Q: What surface does this antibody Fv cover on its target, a bacterial thiamine-binding protein domain-containing protein?

A: A mostly helical patch rich in charged side chains, with adjoining loops and a little strand. All structures and binding effects here are inferred by computation, not observed.

Q: Here are the starting sequences, numbered sequentially along each chain.

Target: MSAVLDFSIFPLDKGVSLSAYVARAIRIVKESGLPYVFSPMSTSVEGEWDEVLALVTRCKDELAKDCDRIHVAIRVDWRDGPGGRLSAKVKSVEEKL

Antibody: VH: EVQLQQSGPELVKPGASVKMSCKASGYTFTMYLMHWVKQKPGQGLEWIGYIDPYDGYTKYNEKFKGKATLTSDKSSSTAYMELSSLTSEDSAVYYCARNSPSMYWGQGTLVTVSA VL: DIVMTQSPATLSVTPGDRVSLSCRASQSVSNYLHWYRQKSHESPRLLIKYASQSLSGIPSRFSGSGSGSDFTLSINSVEPEDVGVYYCQNSYSYPLTFGSGTKLEIK

Predicted complex (target, then binder):
């Protein structure tokens, strides 16, 4: 079984300079060991349903240490079947460049 | 096939430094963290730190700050660890491992520090 | 630092036995707990990730359970090839930490 989760997260109480806060969340995604893709507006991760949702919770908890209000947008595509959908797609495109 | 090939065993004297390598193949090197783990003979596993080959960012176990230095080279898909000011406490097998949880491990590099 | 406590330190068994290995964390690690087996003179091998998730290429006799701070690795019918040291590992917070290991022996 495989879930591909796409999310964006940022604080609402920190004015215009958000990159340092977003970087803290991105670090947590990298540390998770789950397959991921960073995009300008969001981050995609793949794993079991509970893994990917727990990852977003960890990102929120990290920012909650010093942020009072946090926006999170989440989309999830779940399917019954084998994983590797993110990495297989990226590898296939790279081989064709 | 993902492979992590580590450099060979090192016999070194106290006070010296040693730099070992972990050559990655079968995947995009810059997309995964490289972790390093120490195992003294007959003992358990101890996390040293990681490097992100994408930008060179490192995180260390506080116990190994000043002892270990992690670097990488994107062009050769190789991660490195240097151990400085060696003592007998540094005699161990050192593993590289891709990510955590670590599905892929190198074969280990034995470091023996002997007067 | 999160301390991972494994018990027993050594477990001597007969092939075919059902066994359970315990791992306790000094504080919650959610499901960020992984199990490895290390055979003599080999690198560790990942058996179970995220407390209970199975892996391709790992025999189905291995299963994991638990969450938070108490975790169990179960082997429902031990085989002679299962001899080795079993480690649990926290990946919830840094530094990453391993338990001291459970040595599985065949008597």
């Amino acid at each position: 079984m495989s879930a591909v989760l796409d999310f964006s997260i940022f604080p609402l109480d920190k004015g215009v300079s958000l990159s340092a806060y977003v970087a803290r969340a991105i670090r947590i995604v990298k540390e998770s060991g789950l397959p991921y893709v960073f995009s300008p507006m969001s981050t995609s991760v793949e794993g079991e349903w509970d893994e990917v949702l727990a990852l977003v919770t960890r990102c929120k908890d990290e920012l909650a240490k010093d942020c009072d209000r946090i926006h999170v947008a989440i989309r999830v595509d779940w399917r019954d079947g084998p994983g590797g959908r993110l990495s297989a797609k990226v590898k296939s495109v790279e081989e064709k460049l | 096939e993902v492979q992590l090939q580590q450099s060979g065993p090192e016999l070194v004297k106290p006070g010296a430094s040693v730099k070992m390598s972990c050559k990655a193949s079968g995947y995009t090197f810059t997309m995964y963290l490289m972790h390093w783990v120490k195992q003294k003979p007959g003992q358990g596993l101890e996390w040293i730190g990681y490097i992100d080959p994408y930008d060179g960012y490192t995180k260390y176990n506080e116990k190994f700050k000043g002892k270990a230095t992690l670097t990488s080279d994107k062009s050769s898909s190789t991660a490195y660890m240097e151990l400085s000011s060696l003592t007998s406490e540094d005699s161990a097998v050192y593993y590289c491992a891709r990510n955590s949880p670590s599905m892929y491990w190198g074969q280990g590099t034995l470091v023996t520090v002997s007067a | 630092d999160i301390v991972m406590t494994q018990s027993p330190a050594t477990l001597s068994v007969t092939p075919g036995d059902r066994v359970s290995l315990s791992c306790r964390a000094s504080q919650s690690v959610s499901n960020y707990l992984h199990w490895y087996r290390q055979k003599s003179h080999e690198s560790p091998r990942l058996l179970i990730k995220y407390a209970s998730q199975s892996l391709s290429g790992i025999p189905s006799r291995f299963s994991g359970s638990g969450s938070g701070s108490d975790f169990t690795l179960s082997i429902n019918s031990v085989e002679p090839e299962d001899v080795g040291v079993y480690y649990c590992q926290n990946s919830y917070s840094y530094p990453l930490t391993f338990g001291s290991g459970t040595k599985l022996e065949i008597k």

How do they meet?

A: Antibody residues carry HC or LC, for heavy or light chain; target residues have no prefix. HC D52 and HC D55 form salt bridges with R27, the former also with K30. HC L33, HC Y50, HC K59 and LC Y94 surround E31. The light chain also reaches E48, E51 and R58. Each trial is compared with the template, the best design so far.

Q: What does LC Q53→T do?

A: Predicted binding is stronger. In CDR-L2, threonine keeps glutamine's contact with E48 and hydrogen bond to E51, and adds packing against E51. Its short, branched side chain may fit more snugly. The mutation enters the template.

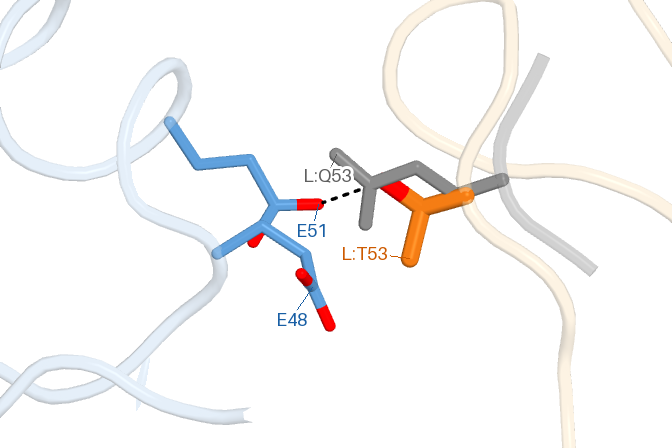
LC Q53→T beside E48 and E51, with the old side chain gray, the new one orange and target residues blue. The close-ups each come from a single predicted structure, whose polar contacts are dashed; the text follows the consensus of the predictions, so the two can differ.

Q: And HC Y57→W with LC Y92→W?

A: Predicted affinity decreases sharply. Like the tyrosines, HC W57 lies against R27 and LC W92 against R58, with its backbone hydrogen bond intact. These contacts do not explain the loss.

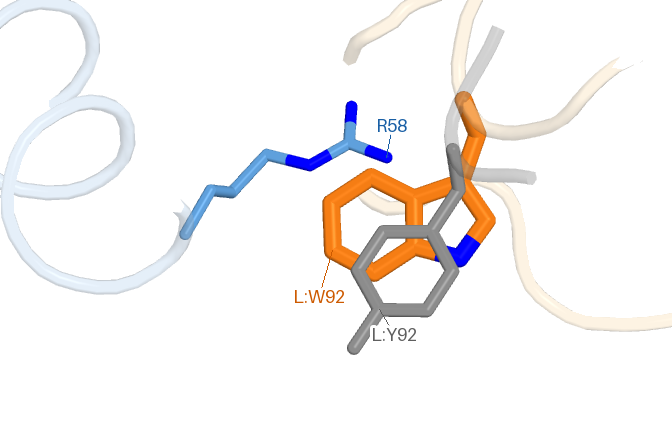
LC Y92→W beside target R58.

Q: What about LC Y32→F?

A: This variant is predicted to bind much more weakly. The antibody shifts, and the CDR-L1 ring leaves R58 for G33, L34 and E51. LC Y50 loses its hold on S32 and E51, which new heavy-chain contacts apparently cannot offset.

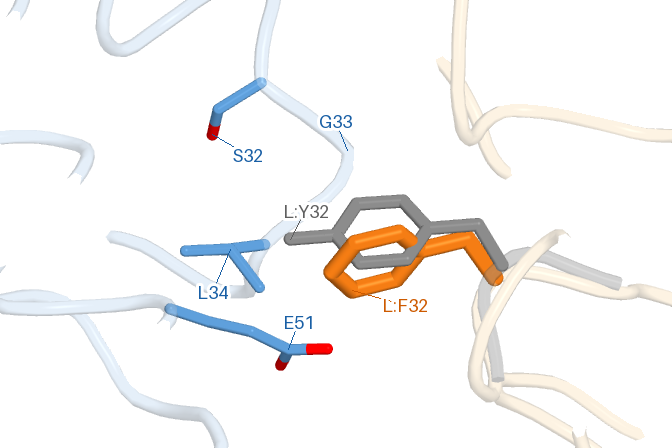
LC Y32→F near target G33, L34 and E51, with the old binder overlaid on the new pose.

Q: How does LC Y94→S fare?

A: Predicted binding is weaker. The CDR-L3 tyrosine rests against E31, whereas serine makes no lasting contact, probably because it is too short.

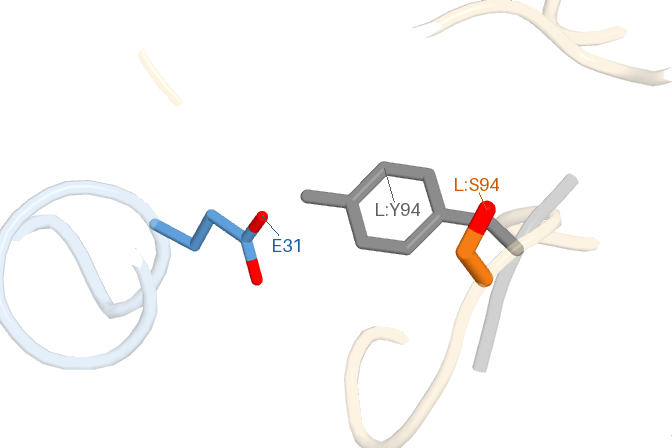
LC Y94→S with target E31.

Q: What happens with HC Y54→D and LC S93→D?

A: Predicted affinity increases. In CDR-H2, a tyrosine that only grazes K30 becomes an aspartate that forms a salt bridge with it. LC D93 pairs with R58, where serine had no stable contact. Both plausibly help by complementing positive charge, though their effects are not separated. Both join the template.

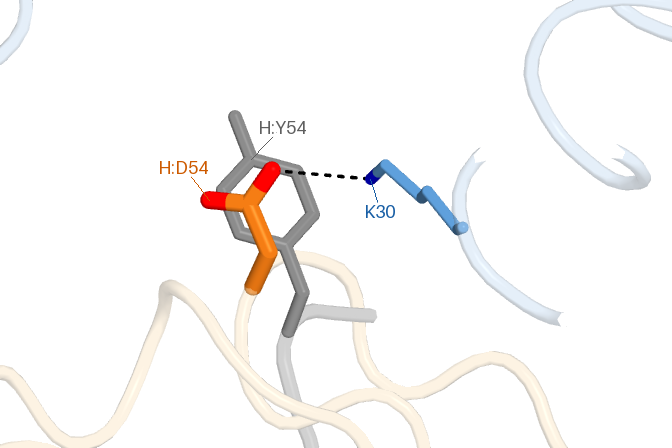
HC Y54→D beside target K30.

Q: And HC D52→S, HC D54→S and HC Y57→D together?

A: The combination is computed to be highly unfavorable. The serines give up salt bridges to R27 and K30, although HC S52 touches K30 and hydrogen-bonds to Y36. HC D57 trades ring packing for salt bridges to both basic residues, but the antibody moves and HC D55 loses R27. Where the acids sit appears to matter.

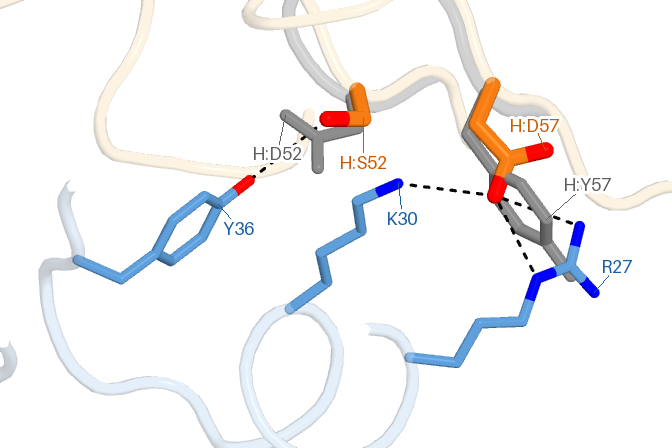
HC D52→S and HC Y57→D near target R27, K30 and Y36, with the old binder overlaid on the new pose.

Q: What of HC L33→Y, HC Y57→Q and HC S100→N?

A: Predicted binding is far weaker. HC Y33 adds R27 to leucine's contacts, and HC N100 makes a backbone hydrogen bond to E31, which serine only brushed. However, HC Q57 lets go of R27, the binding geometry changes, and the links from HC Y50 to E31 and HC D52 to R27 break. No single mutation can be blamed.

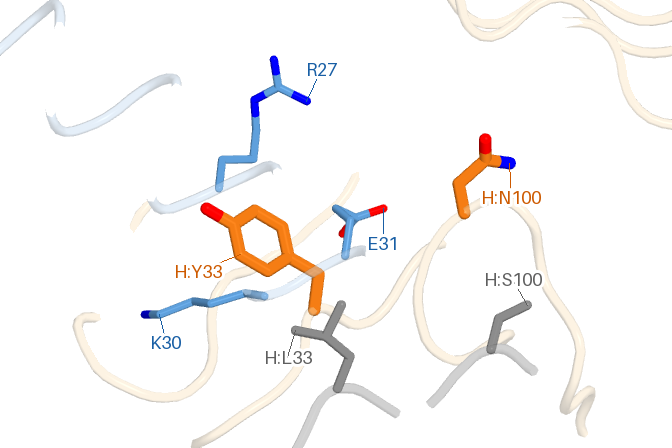
HC L33→Y and HC S100→N with target R27, K30 and E31.

Q: How about HC D52→Q, LC Y50→R and LC Y94→W?

A: Predicted affinity decreases greatly. Neutral HC Q52 still touches K30 but forfeits both salt bridges, a likely cost. LC R50 gains a salt bridge to E51 while losing tyrosine's hydrogen bond to the S32 backbone, and LC T53 loses its bond to E51. LC W94 stays against E31.

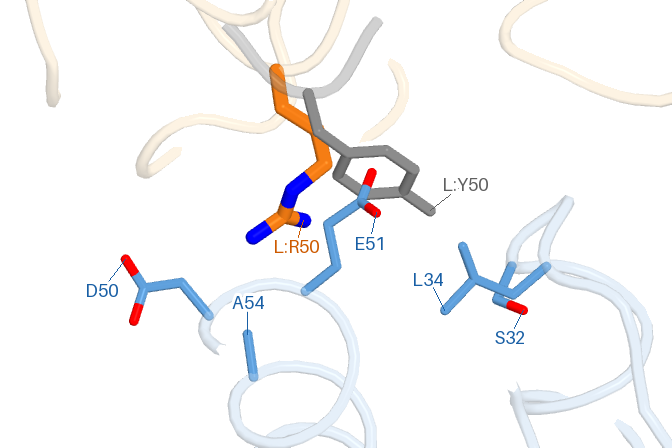
LC Y50→R among target S32, L34, D50, E51 and A54.

Q: What follows from HC D54→Y, HC Y57→F and LC Y92→S?

A: The design is predicted to bind far more weakly. HC F57 retains R27, but HC Y54 cannot form the K30 salt bridge, and LC S92 loses both packing and the backbone hydrogen bond with R58. The antibody repositions, and LC Y32 also leaves R58. Losses on both chains probably contribute.

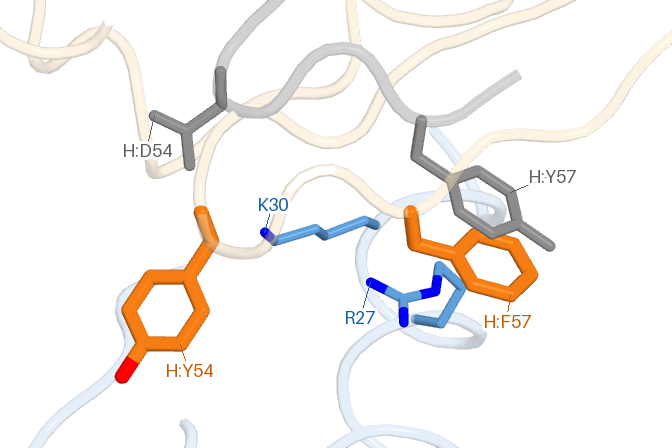
HC Y57→F and HC D54→Y beside target R27 and K30.

Q: What does LC Y32→F do on the current template?

A: Here predicted binding is stronger, and the mutation is kept. The ring stays on R58 and adds A54, a suitable nonpolar partner, while LC N31 gains a hydrogen bond to the D50 backbone. This template differs from the earlier one by HC D54 and LC D93, whose salt bridges may prevent the shift seen before.

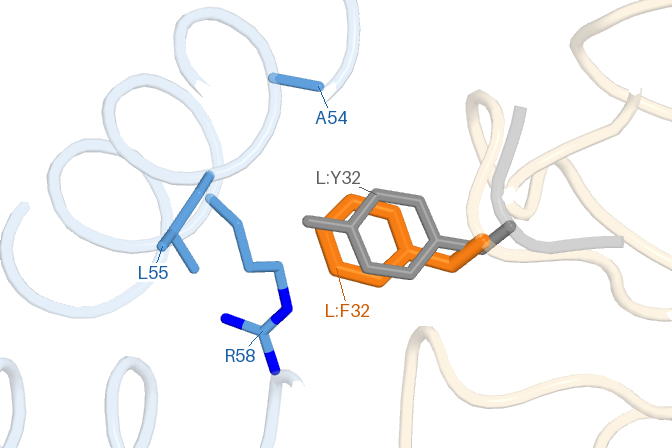
LC Y32→F with target A54, L55 and R58.

Q: And HC Y50→P with HC Y57→F?

A: That pair is computed to be very unfavorable. HC F57 still meets R27, but proline supplies neither tyrosine's packing nor its hydrogen bond to E31, and the HC K59 salt bridge to E31 goes too. Proline may also distort the backbone.

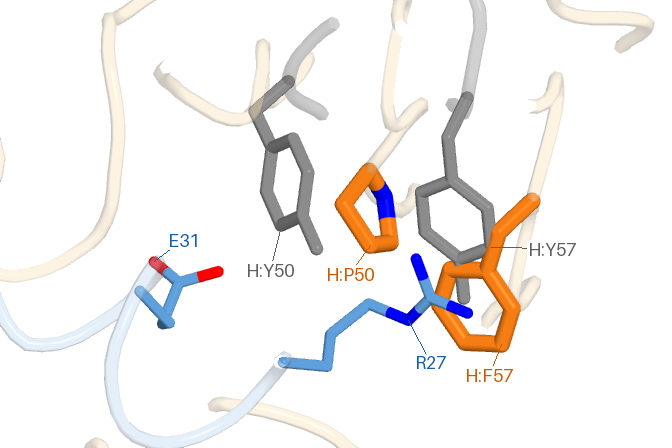
HC Y50→P and HC Y57→F near target R27 and E31.

Q: What about HC L33→P, HC Y50→I and LC D93→P?

A: Predicted binding is much weaker. In the template, the first two residues contact E31 and the third pairs with R58. The variant cannot be placed reliably on the target, so its contacts are unknown.

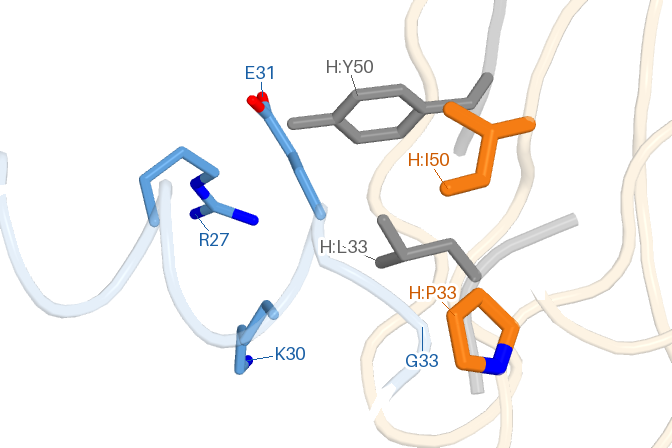
HC L33→P and HC Y50→I with target R27, K30, E31 and G33.

Q: How does LC Y94→F compare?

A: Predicted affinity is essentially unchanged, so the template stands. Phenylalanine loses the hydrogen bond that tyrosine now makes to E31 but preserves the packing. Together with the serine trial, this suggests the ring matters more than the hydroxyl.

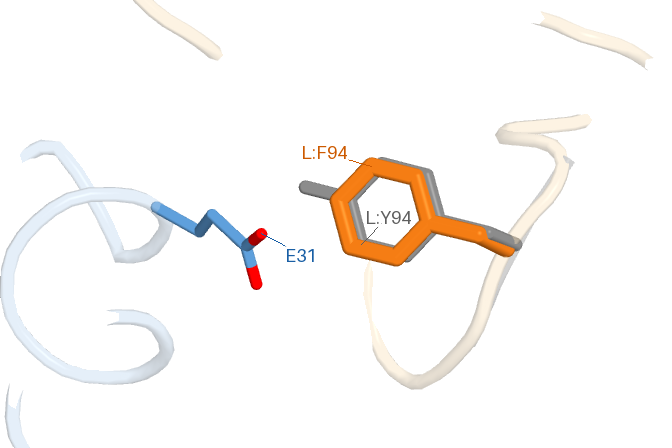
LC Y94→F beside target E31.

Q: And HC M31→Q, LC N31→I and LC Y94→F?

A: This design is predicted to bind more tightly, and all three enter the template. LC I31 exchanges a hydrogen bond to the D50 backbone for packing against D50, E51 and A54. HC Q31, like methionine, only skims Y36, and LC F94 again keeps its packing without the hydrogen bond.

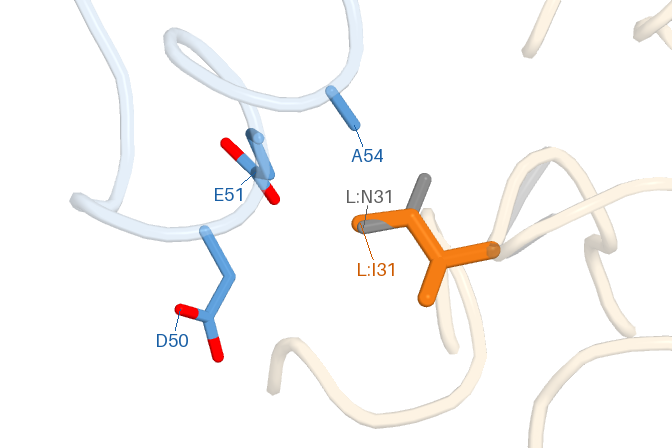
LC N31→I with target D50, E51 and A54.

Q: What does the reversal LC I31→N do alone?

A: Predicted affinity decreases, so isoleucine stays. Asparagine recovers the D50 backbone bond but loses the broader packing. This isolates a benefit from isoleucine, probably through covering A54 and the carbon portions of the neighboring acids.

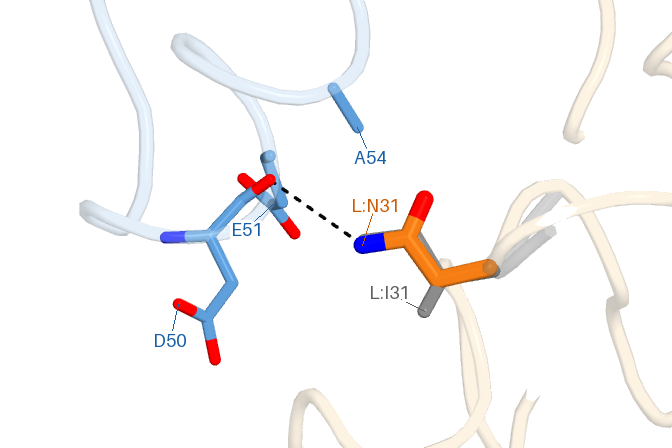
LC I31→N with target D50, E51 and A54.

Q: Which design is best overall?

A: The one carrying HC M31→Q, HC Y54→D, LC N31→I, LC Y32→F, LC Q53→T, LC S93→D and LC Y94→F. Its predicted binding is far stronger than the starting antibody's, and its interface is modelled with confidence.

Final design: VH: EVQLQQSGPELVKPGASVKMSCKASGYTFTQYLMHWVKQKPGQGLEWIGYIDPDDGYTKYNEKFKGKATLTSDKSSSTAYMELSSLTSEDSAVYYCARNSPSMYWGQGTLVTVSA VL: DIVMTQSPATLSVTPGDRVSLSCRASQSVSIFLHWYRQKSHESPRLLIKYASTSLSGIPSRFSGSGSGSDFTLSINSVEPEDVGVYYCQNSYDFPLTFGSGTKLEIK

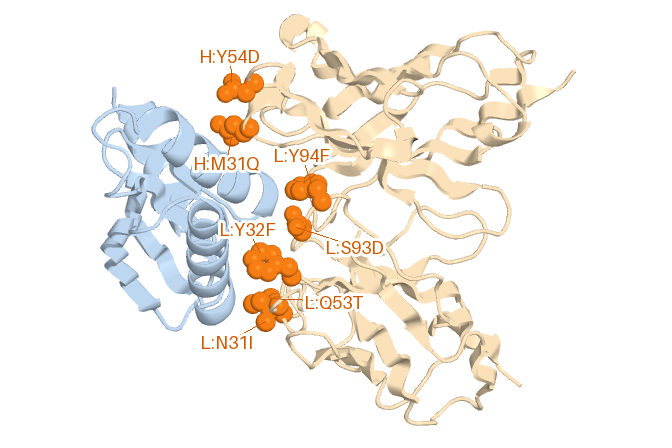
The whole final complex, with the target pale blue, the binder pale orange and side chains that differ from the start as orange spheres.

Q: What does this target want from a binder?

A: The predictions favor acids facing its basic residues: HC D52 and HC D55 at the R27 and K30 patch, and LC D93 at R58. HC D54 may help, though its salt bridge is not evident in the final model. Around E31, they favor nonpolar HC L33, hydrogen-bonding HC Y50, positive HC K59 and a ring such as LC F94.

Aromatic HC Y57, LC F32 and LC Y92 lie against the arginines, although LC F32 is favored only with the added aspartates present. Near E51, the preference is for branched LC I31 and LC T53, alongside LC Y50 bonded to the S32 backbone.

The predictions argue against shrinking LC F94 to serine. Less certainly, since these mutations come in groups, they also disfavor removing the CDR-H2 acids, enlarging contact tyrosines to tryptophan and putting proline at the interface.